Researcher: The target is a core-binding (CB) domain-containing protein from Actinomycetes.

Target sequence: MTEPQREQLAEAQAELLRALLAGGPTPSGFDPERLRVEADALLAKRRRVVAMLEPDARAELDDDFVQLFNEYARTNPRQVGTRAREDAAGFVEWARGQGRLERPRTRWWTFRRATGNGR

Starting nanobody, numbered sequentially along the chain: QVQLVESGGGMVQPGGSLRLSCAASGFTFDIDIDSWVRRAPGKGPEWVSTILKLTGLLYYADSVKGRFTISRDNAKNTLYLQMNSLKPEDTALYYCARVSFDDDDGDLNHHWGQGTQVTVSS

Modeller: All structures here, and all verdicts on whether binding rises, falls or holds, are computed rather than measured.

Researcher: The first round puts asparagine in place of the binder's Asp103, which forms salt bridges from CDR3 to target Lys45 and Arg78. Does this weaken the interaction?

Modeller: No, predicted binding is essentially unaffected, so the starting design remains our reference. Asparagine loses both bridges but hydrogen-bonds to target Arg78 and keeps its backbone bonds. Binder Asp30 now pairs with target Lys45, perhaps compensating.

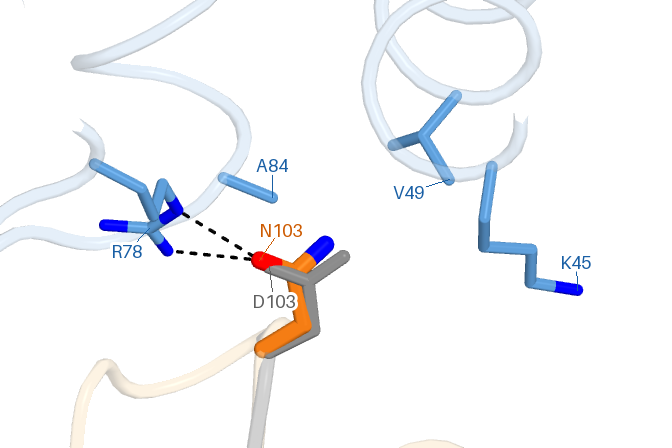
Asparagine (orange) in place of Asp103 (gray), with target Lys45, Arg78 and Ala84 in blue. Here and below, any dashes link polar atoms that lie close in one sampled model; the discussion ignores those that don't recur across predictions.

Researcher: Binder Leu108 rests against target Ala14, Leu17 and Val80. How does asparagine in its place affect the thermodynamic favourability of binding?

Modeller: It is predicted to stay about level, and leucine stays. Asparagine still reaches target Leu17 and Val80, which may suffice.

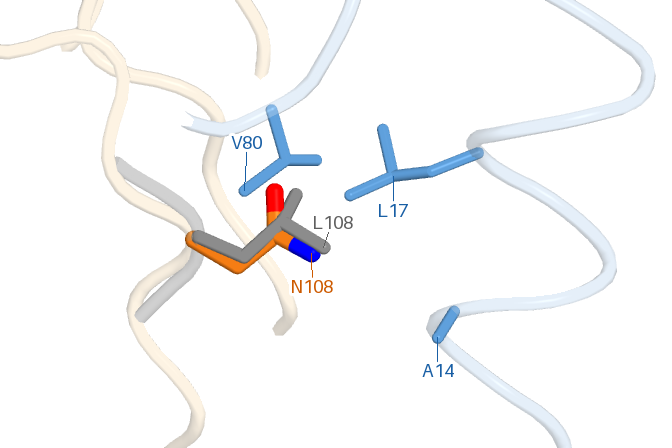
Asparagine in place of Leu108, with target Ala14, Leu17 and Val80.

Researcher: Evaluate tyrosine in place of Leu52, a CDR2 residue touching target Glu38.

Modeller: It probably underperforms the reference. Tyrosine additionally reaches target Leu20, but binder Thr55 loses its backbone hydrogen bond to target Glu38, suggesting that the ring crowds its neighbours.

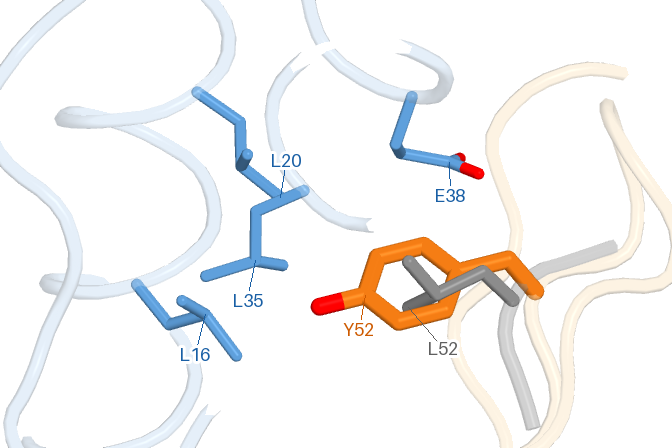
Tyrosine in place of Leu52, with target Leu20 and Glu38.

Researcher: In CDR3, His110 touches target Ala10. Does phenylalanine in its place bring stronger binding?

Modeller: Yes, stronger binding is predicted, and this becomes the reference. The ring covers Ala10, Gln13 and Ala14 on a target helix, where the two alanines plausibly suit a nonpolar partner.

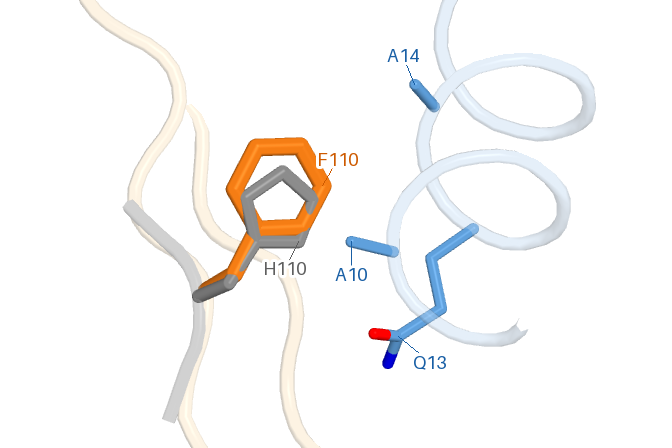
Phenylalanine in place of His110, with target Ala10, Gln13 and Ala14.

Researcher: Ile31 in CDR1 lies against target Leu42 and Lys45. Does glutamine in its place weaken the interaction?

Modeller: Yes, the modelled interaction weakens. Glutamine keeps both partners, but the binder shifts and its Ile33 leaves target Leu16 and Leu17. That lost hydrophobic packing may be the cost.

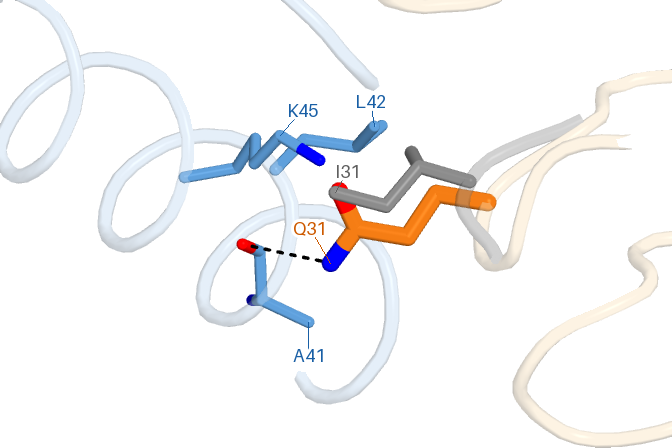
Glutamine in place of Ile31, with target Leu42 and Lys45 and the old binder overlaid on the new pose.

Researcher: Binder Leu58 hydrogen-bonds through its backbone to target Arg34. How does isoleucine in its place affect favourability?

Modeller: Computed favourability hardly moves, and leucine stays. The bond persists, presumably because it needs no particular side chain.

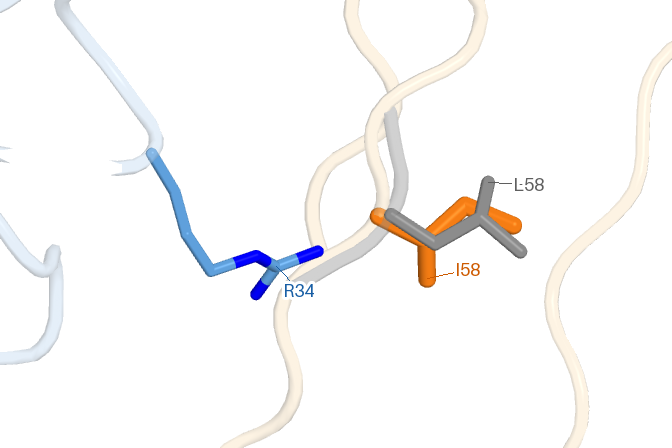
Isoleucine in place of Leu58, with target Arg34.

Researcher: Evaluate glutamine in place of binder Asp104, which only grazes target Arg83 and Ala84.

Modeller: It probably matches the reference and is not kept. A backbone hydrogen bond to target Ala84 appears, while binder Asp103 loses its salt bridge to target Lys45, possibly an even trade.

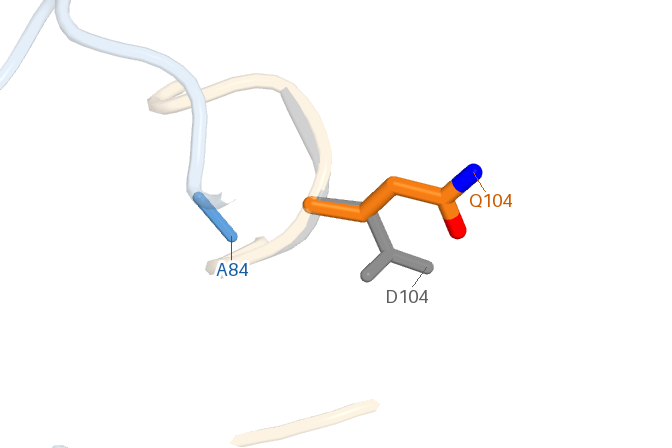
Glutamine in place of Asp104, with target Ala84.

Researcher: Binder Asp103 pairs with target Lys45 and Arg78, and its backbone bonds to target Arg78 and Ala84. Does glutamate in its place strengthen binding?

Modeller: Yes, predicted binding improves, and the mutation joins Phe110 in the reference. Glutamate keeps the backbone bonds and gives up the Arg78 salt bridge, but now lies against Lys45 as well as pairing with it. Since removing the charge changed little, the added reach may be what helps.

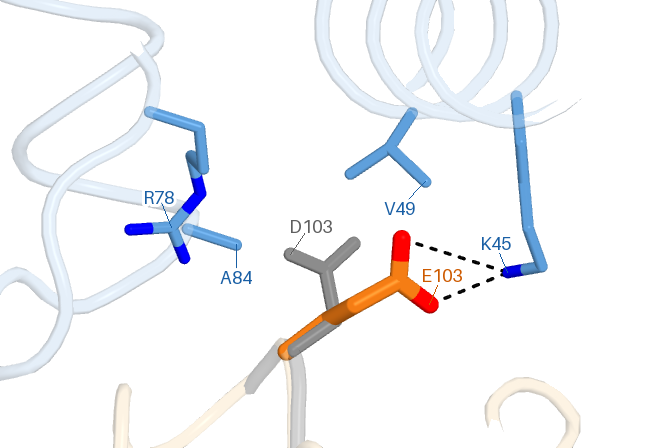
Glutamate in place of Asp103, with target Lys45, Arg78 and Ala84.

Researcher: Binder Phe110 now touches target Ala10 and Ala14. Does restoring histidine weaken the interaction?

Modeller: No, the computed interaction is essentially unaffected, although histidine touches only Ala10. Phenylalanine stays, but its earlier advantage may depend on context: its contact with target Gln13 is already absent in this reference.

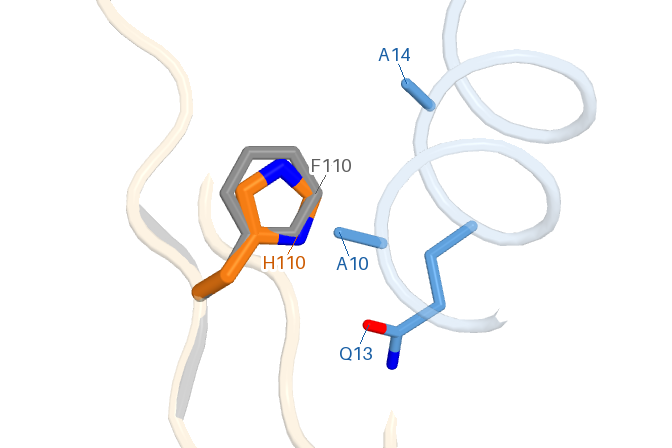
Histidine in place of Phe110, with target Ala10, Gln13 and Ala14.

Researcher: Leu54 in CDR2 sits on target Ala41 and Leu42. How does glutamate in its place affect favourability?

Modeller: Predicted favourability drops sharply. Glutamate contacts target Glu38 and Ala41, the pose shifts, and binder Ile31 loses target Leu42 and Lys45. A carboxylate probably fits poorly on a hydrophobic patch beside another acid.

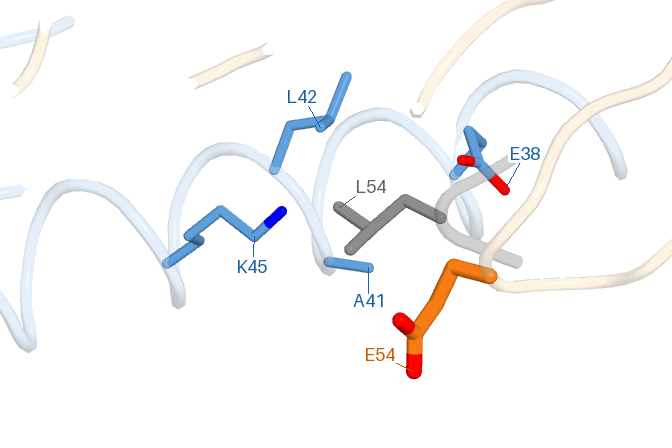
Glutamate in place of Leu54, with target Glu38, Ala41 and Leu42.

Researcher: Evaluate methionine in place of binder Tyr59, which touches target Phe30, Arg34 and Leu35 and hydrogen-bonds to that leucine's backbone.

Modeller: It probably matches the reference, so tyrosine stays. Methionine retains contact with Phe30 and Leu35, suggesting that tyrosine's hydrogen bond is dispensable.

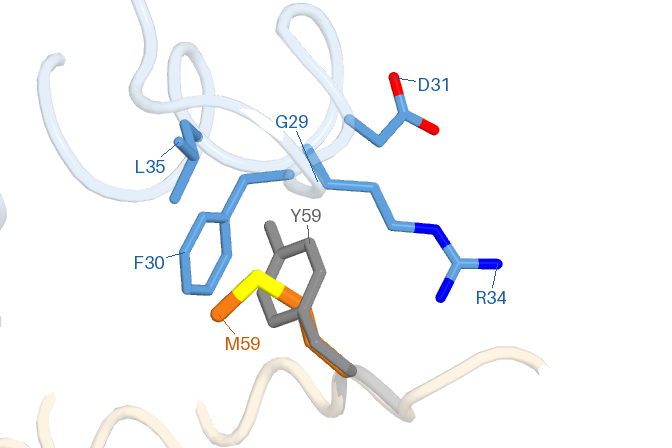
Methionine in place of Tyr59, with target Phe30, Arg34 and Leu35.

Researcher: Does histidine in place of that same Tyr59 bring stronger binding?

Modeller: Yes, binding is predicted to strengthen, and His59 enters the reference. It keeps target Phe30 and Arg34 and trades Leu35 for packing and a hydrogen bond with target Glu38. That polar pairing may explain the gain.

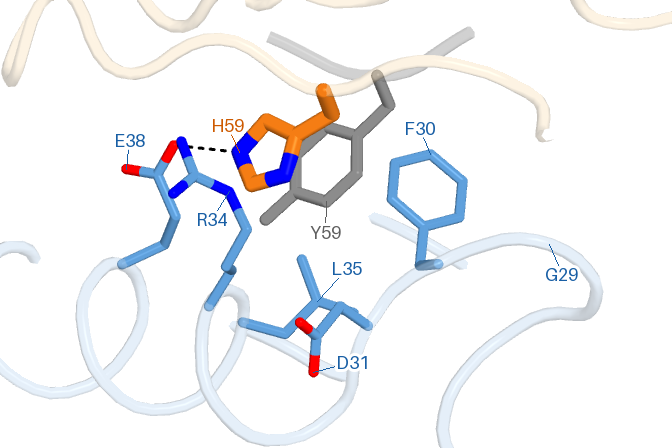
Histidine in place of Tyr59, with target Phe30, Arg34 and Glu38.

Researcher: Binder Leu54 now contacts target Ala41, Leu42 and Lys45. Does glutamate in its place weaken the interaction in this background?

Modeller: Yes, modelled binding is far weaker. Glutamate finds no lasting contact, and binder His59 loses target Arg34. Both rounds suggest that this patch needs a nonpolar partner.

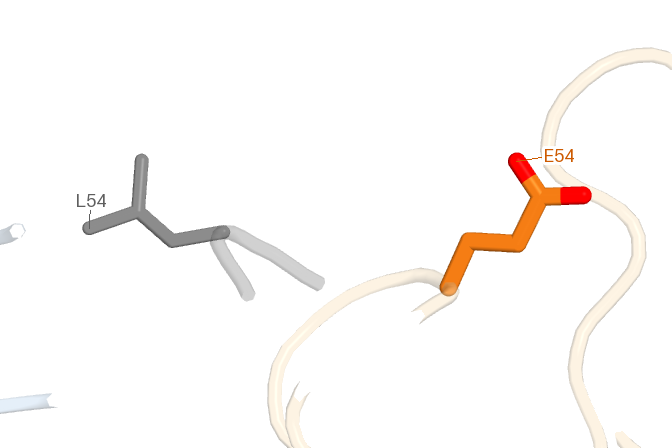
Glutamate in place of Leu54, with the old binder overlaid on the new pose.

Researcher: Val99 in CDR3 touches target Gln13. How does glutamine in its place affect favourability?

Modeller: It goes down in the prediction. Glutamine adds a hydrogen bond to the Gln13 backbone, but binder Ile33 and Phe101 both lose target Leu17. The longer polar chain may disturb that hydrophobic cluster.

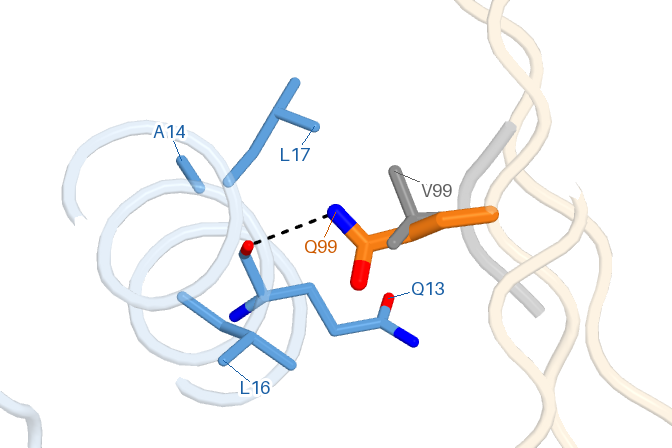
Glutamine in place of Val99, with target Gln13 and Leu17.

Researcher: Evaluate tyrosine in place of binder Ala97, which touches target Leu9.

Modeller: It probably underperforms the reference. Tyrosine adds contacts with target Ala10 and Gln13, including a hydrogen bond to the alanine's backbone, while binder Phe110 loses Gln13. Crowding is possible, but the contacts do not clearly explain the result.

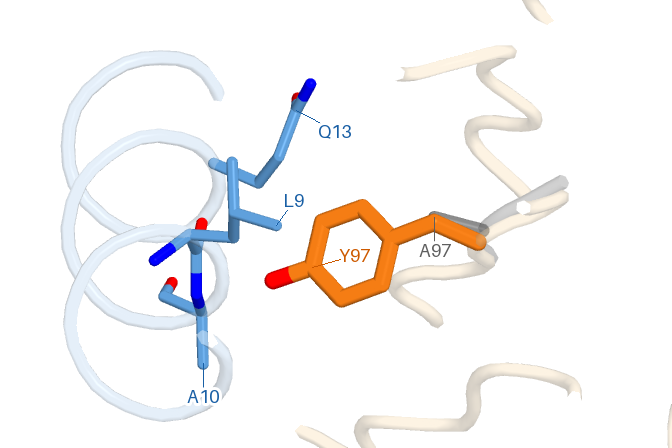
Tyrosine in place of Ala97, with target Leu9, Ala10 and Gln13.

Researcher: Binder His59 touches target Phe30 and Arg34 and hydrogen-bonds to target Glu38. Does glutamine in its place strengthen binding?

Modeller: No, predicted binding weakens. Glutamine keeps Phe30 but bonds to the backbone of target Gly29 instead. Of the four residues compared here, only histidine engages Glu38, which may account for its advantage.

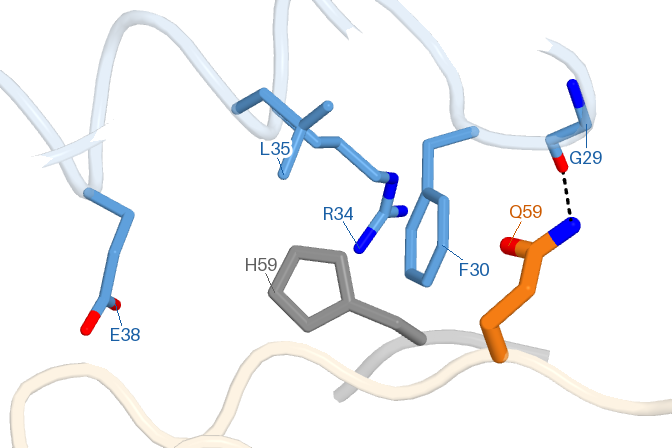
Glutamine in place of His59, with target Gly29, Phe30 and Glu38.

Researcher: Does alanine in place of binder Val99, which rests on target Gln13, weaken the interaction?

Modeller: No, expected binding is about the same, and valine stays. Alanine touches target Gln13 and Leu17, and binder Phe110 also reaches that leucine, perhaps offsetting contacts lost by binder Phe101.

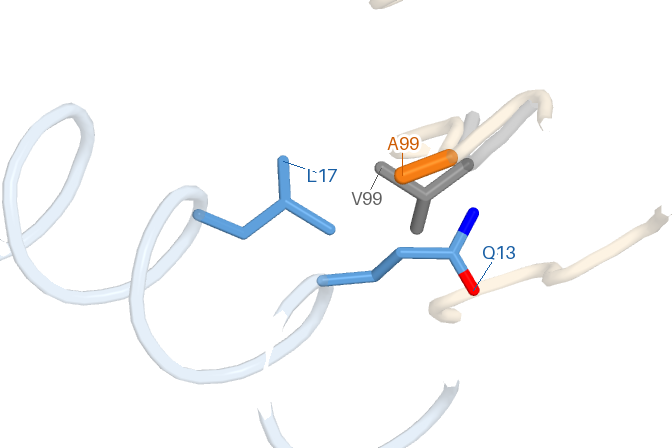
Alanine in place of Val99, with target Gln13 and Leu17.

Researcher: Which design comes out best overall?

Modeller: The one carrying histidine in place of Tyr59, glutamate in place of Asp103 and phenylalanine in place of His110. It is predicted to bind far better than the start, with a confidently modelled interface.

Final sequence: QVQLVESGGGMVQPGGSLRLSCAASGFTFDIDIDSWVRRAPGKGPEWVSTILKLTGLLHYADSVKGRFTISRDNAKNTLYLQMNSLKPEDTALYYCARVSFDEDDGDLNFHWGQGTQVTVSS

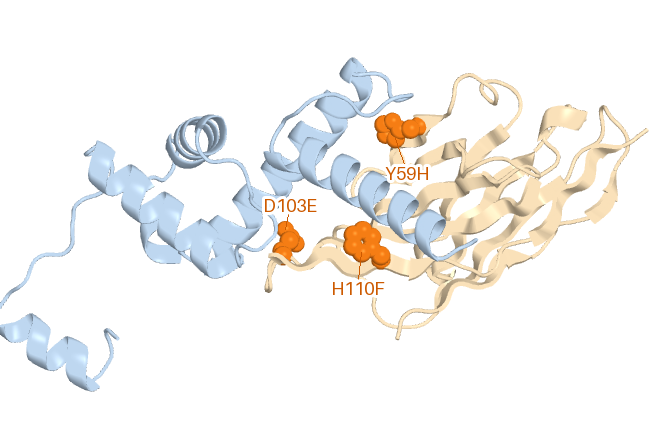
The final complex, with the target pale blue, the binder pale orange and the mutated side chains as orange spheres.

Researcher: What does this target want from a binder?

Modeller: The predictions favour nonpolar side chains against the target's helices: binder Leu54 and Ile31 on target Leu42, and binder Ile33 and Phe101 around target Leu17. Phenylalanine at binder position 110 suits target Ala10 and Ala14, though its benefit is less certain. Among polar contacts, they favour histidine at 59 bonding to target Glu38 and glutamate at 103 reaching target Lys45.

Above all, they argue against glutamate at binder position 54. They also disfavour tyrosine at 52 or 97 and glutamine at 31, 59 or 99. Several of these mutations add contacts of their own while costing their neighbours others, so a new hydrogen bond or a larger ring should be weighed against the packing around it.